# Dressing a Sulfur Carrier in an Antibody: Substitutions on ThiS

One face of ThiS, the small sulfur carrier protein of thiamine synthesis, gives a binder three things to work with: a greasy patch on its strands, a scattering of lysines, and a tail ending in two glycines. The target here is the Bacteroidota version, and the binder is an antibody Fv with a heavy and a light chain. Both the structures and the outcomes below are computed; no affinity has been measured.

Target, ThiS: MKIILNNREEVFEQDKITVNQLLELKSFSFKMLVIKLNGQLIKKTDYDTTFVQDGDDLMVLHLISGG

Starting design, heavy then light chain: VH: QVQLQESGPGLVKPSETLSLTCTVSGGSVSDEYSAWGWIRQPPGKGLEWIGSILYDGQKNYNPSLKSRVTISVDTSKNQFSLKMNSMTAADTAVYYCARIYFVIHEEHPGRLIVYIDYWGQGTLVTVSS VL: QSALTQPPSVSGAPGQRVAISCTGSSANVGRFDGFHWYQQLPRTAPKLLIYGNSKRASGVPDRFSGSQSGTSASLVITGLQPEDEADYFCQSGDEITDSRVFGTGTKVTVL

Predicted structure:
Amino acid sequence: MKIILNNREEVFEQDKITVNQLLELKSFSFKMLVIKLNGQLIKKTDYDTTFVQDGDDLMVLHLISGG
Amino acid sequence: QVQLQESGPGLVKPSETLSLTCTVSGGSVSDEYSAWGWIRQPPGKGLEWIGSILYDGQKNYNPSLKSRVTISVDTSKNQFSLKMNSMTAADTAVYYCARIYFVIHEEHPGRLIVYIDYWGQGTLVTVSS
Amino acid sequence: QSALTQPPSVSGAPGQRVAISCTGSSANVGRFDGFHWYQQLPRTAPKLLIYGNSKRASGVPDRFSGSQSGTSASLVITGLQPEDEADYFCQSGDEITDSRVFGTGTKVTVL
Repeated sequence: MKIILNNREEVFEQDKITVNQLLELKSFSFKMLVIKLNGQLIKKTDYDTTFVQDGDDLMVLHLISGG
Repeated sequence: QVQLQESGPGLVKPSETLSLTCTVSGGSVSDEYSAWGWIRQPPGKGLEWIGSILYDGQKNYNPSLKSRVTISVDTSKNQFSLKMNSMTAADTAVYYCARIYFVIHEEHPGRLIVYIDYWGQGTLVTVSS
Repeated sequence: QSALTQPPSVSGAPGQRVAISCTGSSANVGRFDGFHWYQQLPRTAPKLLIYGNSKRASGVPDRFSGSQSGTSASLVITGLQPEDEADYFCQSGDEITDSRVFGTGTKVTVL
């Protein structure tokens, strides 16, 4: 699949993966994240059930501790 | 305008649990670009961050306090709360609730600018010895 | 927990310029988050003054300005007024400890 990740084009071998699978593939290890998929905020409890696929616009924002 | 007001007991005995509540008006504890936090200030001293809770229930605590702190949200009352176990005289302070706001960083992809834009008036908590 | 180092006090006469430094102990403090400044008037809660190094909060006079250089930040007050007598705290995030840190605080005295 081809997506926009943090305003840059990114290509993955997989056609469809969960948000958590994408975080693992990118080695995003930050403790707290704010995630927007196609302009919508995704709750952390939904990371395993929310899919990213071809043409999606994903923002993975690092939230430093304290909010 | 968002307004924050702390409530709870002003006096706590050593070894007991502090319980504070912050009531939010002019805004919602469910706001997507906000986290809700607690800060304390011993009399005549500096500010110490305690912790915060994000819109989706993610929590972050000061590592030195983490073992005795719990922050929670009650969306039906538009409130968030602090519980701190095992209080000692060193915990005597003014306790502030706060709204923490974040904005997408324009120059650093994937980063946020994170700051406190509203503070409560503060409530003095004294741990009697 | 790490703190940002500030001078304990600075003073100036009305109309003068004062500057308050805020220095991190690590290169990772304030690198992306920037530095934020809070004013605490006597016996009141802190309020936001500057965020993101240099952006003034609503209603803050333009005689207050902020900047960052490396792991250090500066708050400058020009045209010092008697009502500026307060404690000033910087704040930023530390990406290594994943925590929010406050400066040690600076008392501004207007002579």

Numbering runs sequentially along each chain. Binder residues are always labelled heavy or light; all others belong to the target. In the starting model, the heavy chain covers Met32, Val34, Leu61 and Leu63 and reaches Lys43 and Lys44, while the light chain sits over Lys31 and the tail from Ile64 to Gly66. Each variant is compared with the reference, meaning the best design so far.

## Heavy V114S

What happens when heavy Val114, in CDR-H3 beside the glycine tail, becomes serine? Predicted binding is stronger, and the variant becomes the reference. Valine packs against Gly67; serine only grazes Leu63, Ser65 and Gly67. Nearby, heavy Leu112 gains a backbone-to-backbone hydrogen bond with His62, though heavy Ile104 loses its packing on Leu61. A smaller, polar residue probably suits this tail better.

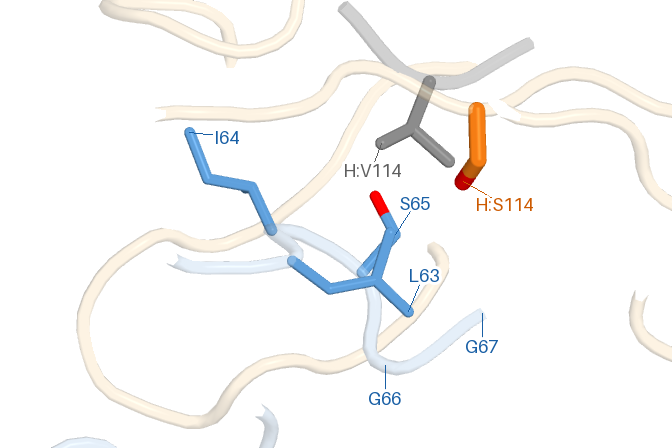
Heavy V114S near target residues Leu63, Ile64, Ser65, Gly66 and Gly67, with the old side chain gray, the new one orange and the target blue. Dashes in these pictures mark polar contacts in a single prediction; only those that persist from model to model count as bonds in the text.

## Heavy Y55L with light R100F

Can two hydrophobic side chains replace heavy Tyr55, in CDR-H2, and light Arg100, in CDR-L3? Predicted binding is much weaker, and the reference stays. Before the change, the tyrosine packs on Leu41 and the arginine side chain hydrogen-bonds to the backbone of Gly67. Afterwards, the model cannot place either new side chain reliably. Losing polar groups may hurt, but the pair does not show which substitution matters more.

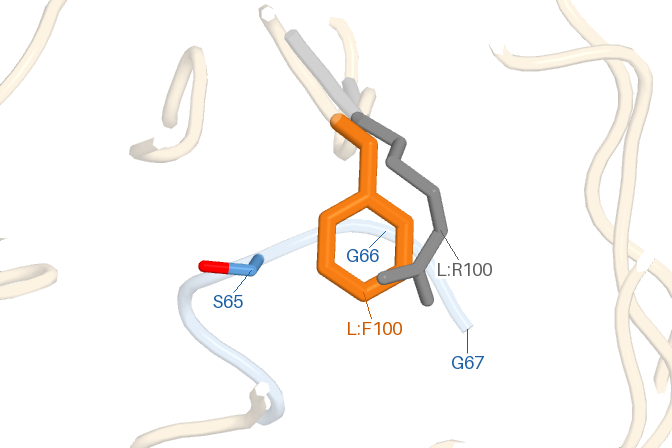
Light R100F beside target residues Ser65, Gly66 and Gly67.

## Heavy E32W with heavy Y33L

Does a larger, greasier CDR-H1 help, with heavy Glu32 as tryptophan and heavy Tyr33 as leucine? Predicted binding is about the same, so neither substitution is kept. Tryptophan still packs on Leu41 and adds Val34. Leucine has no lasting contact, whereas the tyrosine packs on Leu41 and hydrogen-bonds to Lys36. Heavy Phe102 also lets go of Val34 and Gly67, so the extra aromatic packing may simply be offset.

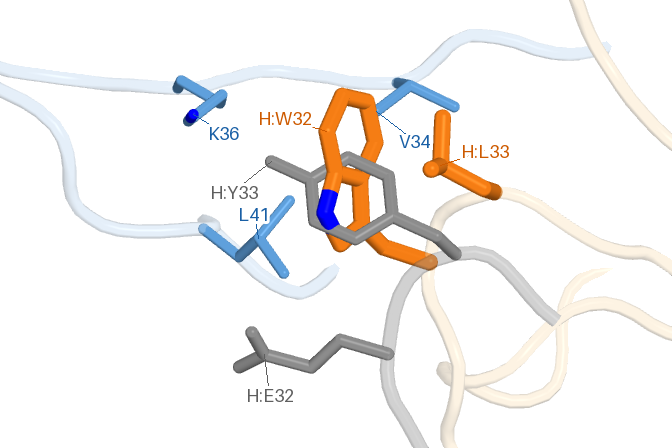
Heavy E32W and Y33L near target residues Val34, Lys36 and Leu41.

## Light D98E

What does one extra carbon do for light Asp98, the acid in CDR-L3? Here, very little: predicted binding is essentially unchanged, and aspartate stays. It hydrogen-bonds to His62 and, through its backbone, to Gly66. Glutamate instead packs on Lys31, and its side chain hydrogen-bonds to the backbone of Lys31 and Met32. One set of polar contacts seems to be traded for another.

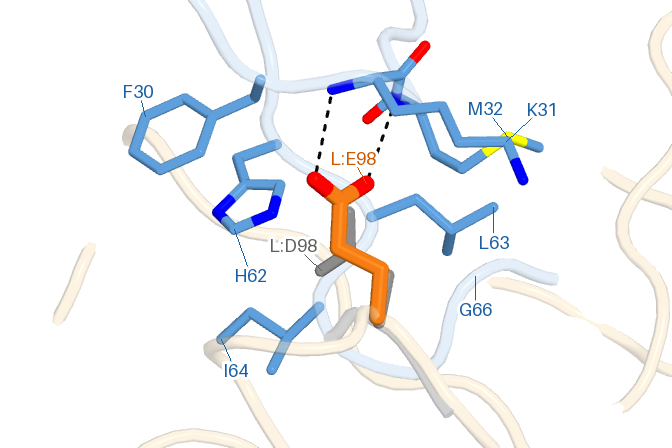
Light D98E among target residues Phe30, Lys31, Met32, His62, Leu63, Ile64 and Gly66.

## Light R100S

Does light position 100, at the glycine tail, need a long charged side chain, or will serine do? Serine gives stronger predicted binding and joins the reference. Like the arginine, its side chain hydrogen-bonds to the backbone of Gly67, and it also packs there. Around it, heavy Ile100 gains packing on Gly66, while heavy Tyr33 loses Leu41. A short polar side chain appears sufficient beside the small glycine.

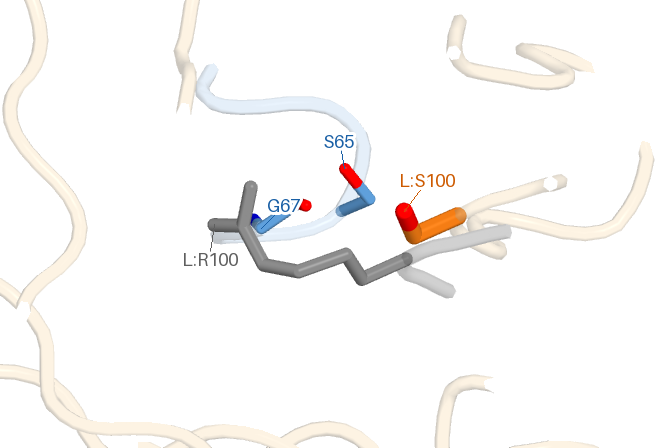
Light R100S beside target residues Ser65 and Gly67.

## Light D98E, revisited

With serine now at light position 100, does the longer acid at light position 98 fare differently? This time predicted binding is stronger, and glutamate is carried forward. Aspartate packs on Lys31 alone; glutamate packs on Phe30 and Lys31, and its side chain hydrogen-bonds to the backbone of Lys31. A negative charge plausibly suits this lysine, but the contacts do not explain why the same substitution was neutral earlier.

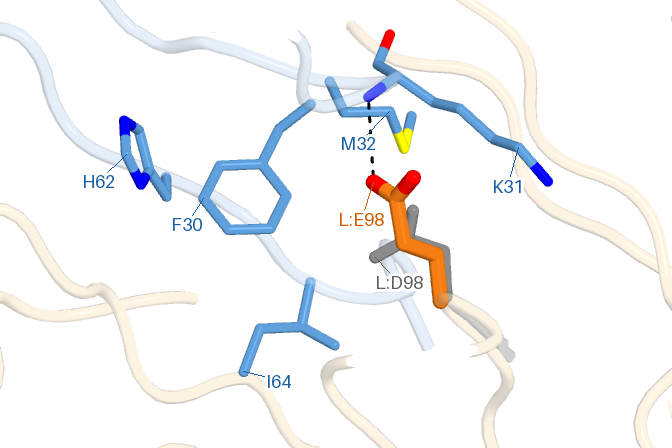
Light D98E, in the updated reference, near target residues Phe30, Lys31, Met32, His62 and Ile64.

## Heavy L112N

Can heavy Leu112, in the middle of CDR-H3's greasy contact, become asparagine? Predicted binding is weaker, and leucine stays. It packs on Val34, Leu61, His62 and Leu63 and shares a backbone-to-backbone hydrogen bond with His62. Asparagine keeps only Leu61 and Leu63, plus a side-chain hydrogen bond to the backbone of Ile64. Heavy Glu32 gains a salt bridge with Lys36, yet the lost hydrophobic coverage probably costs more.

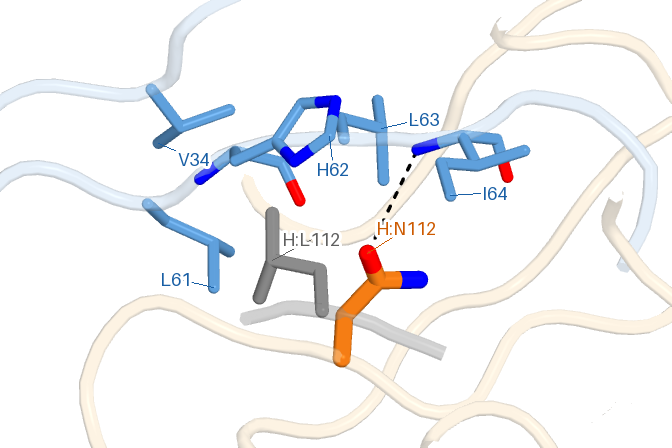
Heavy L112N over target residues Val34, Leu61, His62, Leu63 and Ile64.

## Heavy L54A with light S100A

How much do heavy Leu54, in CDR-H2, and light Ser100 contribute when both are cut back to alanine? The variant has much weaker predicted binding and is set aside. Leucine only skims Met32, Leu33, Val34 and Leu63, and alanine finds no lasting contact. At light position 100, the hydrogen bond to Gly67's backbone disappears. Both a greasy and a polar group are gone, and their costs cannot be separated.

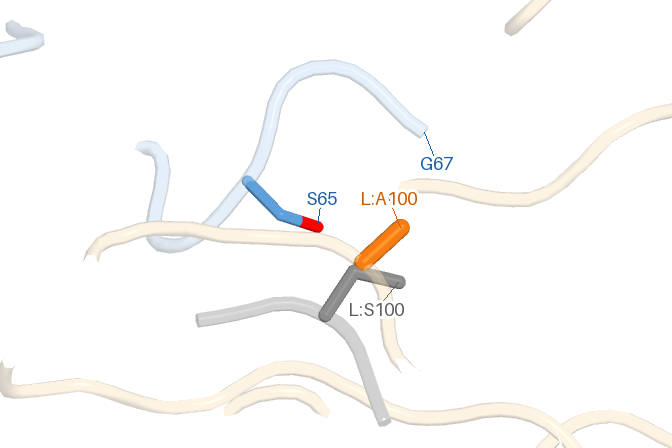
Light S100A near target residues Ser65 and Gly67.

## Light D94L with light S100T

What if light Asp94, which just brushes Ile64, becomes leucine while light Ser100 becomes threonine? Predicted binding is much weaker, and the reference is unchanged. The serine had hydrogen-bonded to the backbone of Gly67 and packed on it; neither replacement can be placed with confidence. Threonine keeps the hydroxyl group but adds bulk, so size could matter here, although the leucine may equally be responsible.

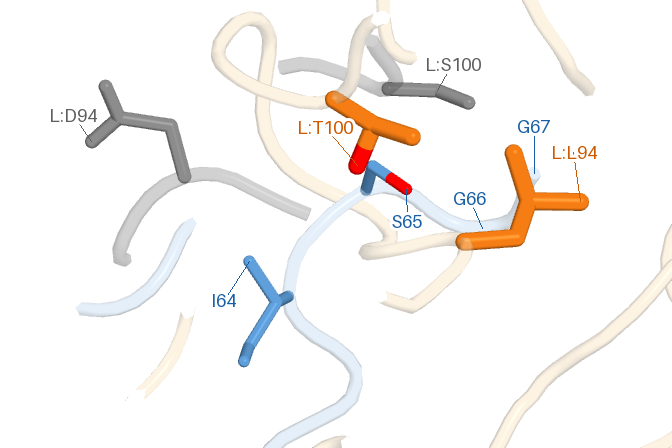
Light S100T and D94L, laid onto the earlier design's pose, near target residues Ile64, Ser65, Gly66 and Gly67.

## Heavy L112I

If heavy position 112 wants a hydrophobic residue, is isoleucine as good as leucine? Predicted binding is weaker, so leucine remains. Isoleucine packs on Leu61 and Leu63 and keeps the backbone-to-backbone hydrogen bond with His62, but loses the packing on Val34 and His62. Since both residues are greasy, the shape of the side chain seems to count as well.

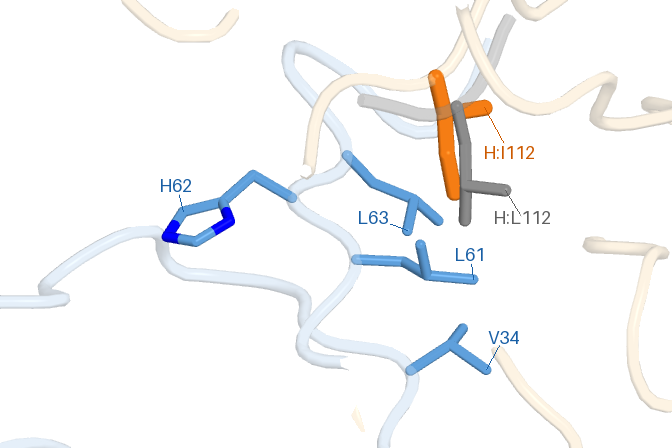
Heavy L112I over target residues Val34, Leu61, His62 and Leu63.

## Heavy N60R

Would a long, positive side chain improve on heavy Asn60, in CDR-H2? Arginine makes predicted binding much weaker, and it is dropped. Asparagine packs on Lys31 and Met32, and its side chain hydrogen-bonds to the backbone of Ser65. Arginine packs on Met32 and Gly66 without that bond, and heavy Phe102 loses Val34. Bringing a positive charge near Lys31 is a likely drawback.

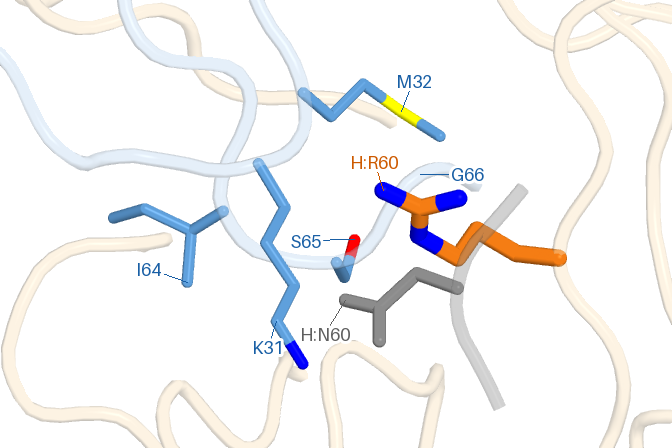
Heavy N60R near target residues Lys31, Met32, Ile64, Ser65 and Gly66.

## Light S99V

Does it matter whether light position 99, in CDR-L3, is polar? Between serine and valine, predicted binding barely differs, and serine stays. Each makes only glancing contact with Ser65. Elsewhere, heavy Ser114 gains a hydrogen bond to the backbone of Gly67, while heavy Asn60 loses its own to Ser65. A side chain so lightly engaged probably has little influence.

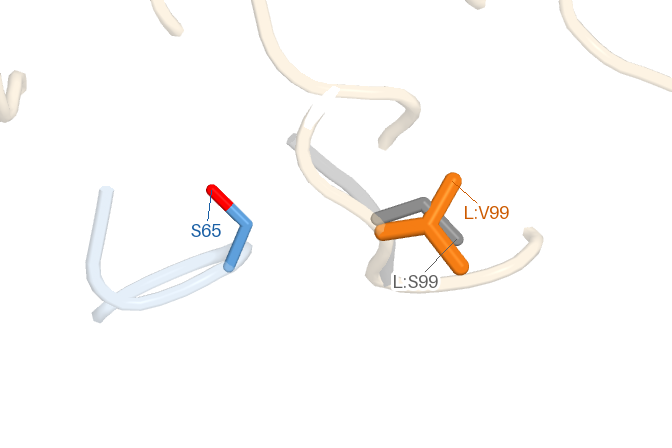
Light S99V beside target residue Ser65.

## Light T97D with light S99G

Can CDR-L3 take an extra acid at light position 97 and a glycine at light position 99? It can, with predicted binding about the same, but the reference is kept. Threonine and serine touch Lys31 and Ser65 lightly. Aspartate hydrogen-bonds to Lys31 through its own backbone, and the glycine forms a backbone-to-backbone hydrogen bond with Ile64. Against these gains, light Ser100 loses its packing on Gly67, which may balance the account.

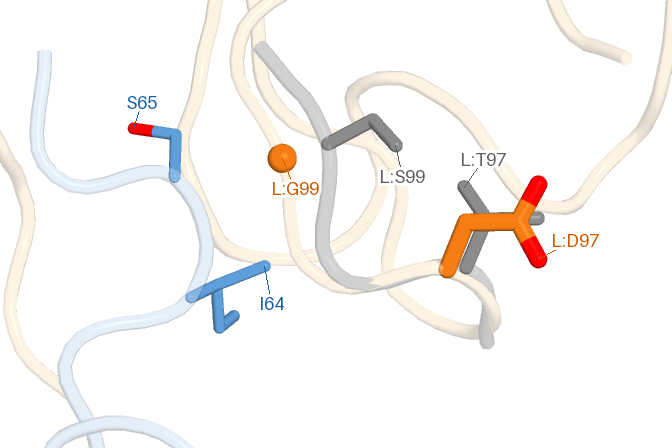
Light S99G and T97D near target residues Ile64 and Ser65.

## Heavy I100E with light G93A

What follows when heavy Ile100, in CDR-H3, becomes glutamate and light Gly93, in CDR-L3, becomes alanine? Predicted binding is stronger, and both substitutions enter the reference. Isoleucine packs on Gly66 and Gly67, whereas glutamate hydrogen-bonds to Ser65. Alanine turns a light touch on Ile64 into packing. Heavy Glu32 also forms a salt bridge with Lys36. A polar partner for Ser65 may help, but the pair's gain cannot be divided.

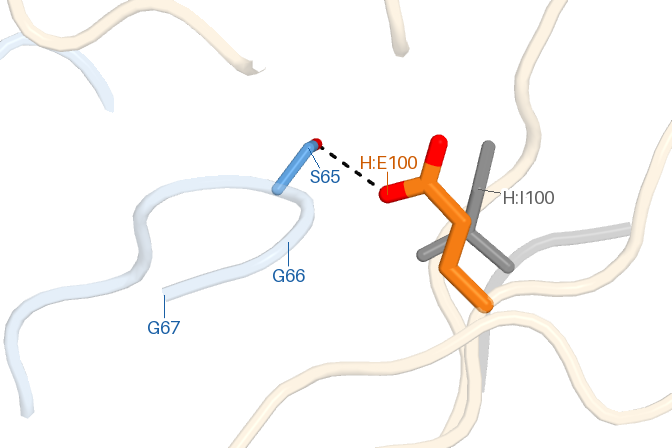
Heavy I100E near target residues Ser65, Gly66 and Gly67.

## Heavy D56Y

Is an aromatic ring a good exchange for heavy Asp56, the CDR-H2 acid among the lysines? Predicted binding is weaker, and aspartate stays. It packs on Lys43, and its side chain hydrogen-bonds to the backbone of Lys44. Tyrosine packs on Leu41 and Lys43 but loses that hydrogen bond. Giving up a negative charge beside two lysines is a plausible cost.

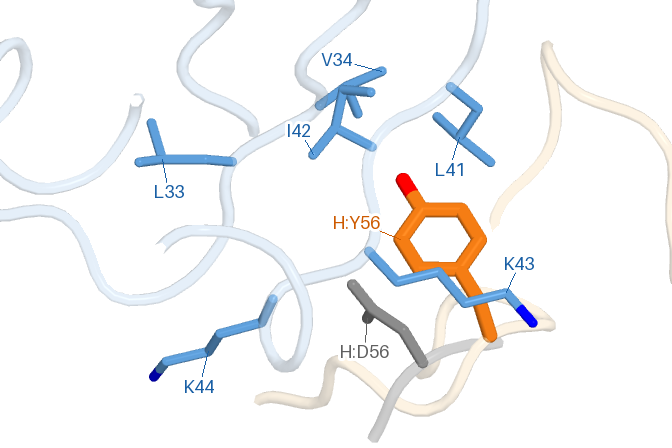
Heavy D56Y among target residues Leu33, Val34, Leu41, Ile42, Lys43 and Lys44.

## Heavy S114Q

Can heavy position 114 hold a larger polar residue than serine? With glutamine, predicted binding is much weaker, and the variant is rejected. Serine's backbone hydrogen-bonds with the backbones of Gly66 and Gly67; glutamine packs on Leu63 instead, and those bonds vanish. Heavy Leu112 also loses Val34. Since glutamine is polar too, its bulk is the likelier problem.

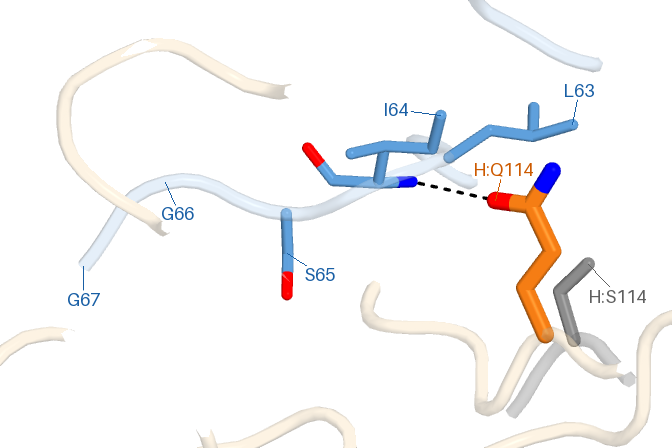
Heavy S114Q near target residues Leu63, Ile64, Ser65, Gly66 and Gly67.

## Heavy Y33D with heavy Y55Q

What if two heavy-chain tyrosines give way to polar residues, Tyr33 in CDR-H1 to aspartate and Tyr55 in CDR-H2 to glutamine? Predicted binding is stronger, and both are carried forward. Aspartate only brushes Lys36, as tyrosine did. Glutamine skims Leu41 and Lys43, where tyrosine packed. Heavy Glu32 returns to Leu41 and gives up its salt bridge with Lys36. Negative charge near Lys36 might help, but the contacts do not really explain the gain.

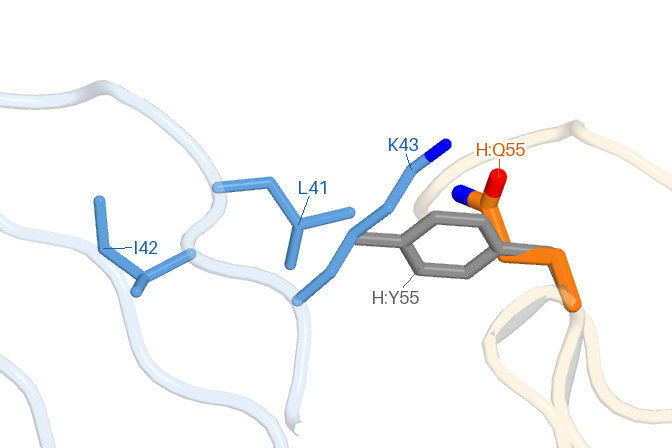
Heavy Y55Q near target residues Leu41, Ile42 and Lys43.

## The overall best

The last variant is the overall best, with much stronger predicted binding than the starting design. It carries heavy Y33D, Y55Q, I100E and V114S, and light G93A, D98E and R100S.

Final design, heavy then light chain: VH: QVQLQESGPGLVKPSETLSLTCTVSGGSVSDEDSAWGWIRQPPGKGLEWIGSILQDGQKNYNPSLKSRVTISVDTSKNQFSLKMNSMTAADTAVYYCAREYFVIHEEHPGRLISYIDYWGQGTLVTVSS VL: QSALTQPPSVSGAPGQRVAISCTGSSANVGRFDGFHWYQQLPRTAPKLLIYGNSKRASGVPDRFSGSQSGTSASLVITGLQPEDEADYFCQSADEITESSVFGTGTKVTVL

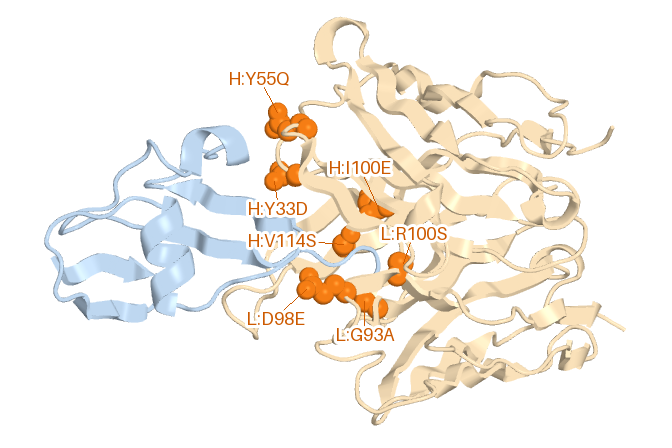
The whole final complex, with the target pale blue, the binder pale orange and the side chains that differ from the start shown as orange spheres.

## What this target wants from a binder

The predictions favor leucine at heavy position 112, over Val34, Leu61 and Leu63; asparagine and isoleucine each fall short there. Heavy Leu54 may support the same patch, though it was removed only alongside another change.

Along the tail, they favor small polar residues. Serine at heavy position 114 beats both valine and glutamine. At light position 100 it beats arginine, while phenylalanine, alanine and threonine appear only in pairs that do badly.

Near the lysines, acids look useful: aspartate at heavy position 56 and, in the later background, glutamate at light position 98. Asparagine suits heavy position 60, where arginine is best avoided.

Other lessons are looser. Heavy Glu100 with light Ala93, and heavy Asp33 with heavy Gln55, are favored only as pairs. Light position 99 seems tolerant, so it offers little leverage.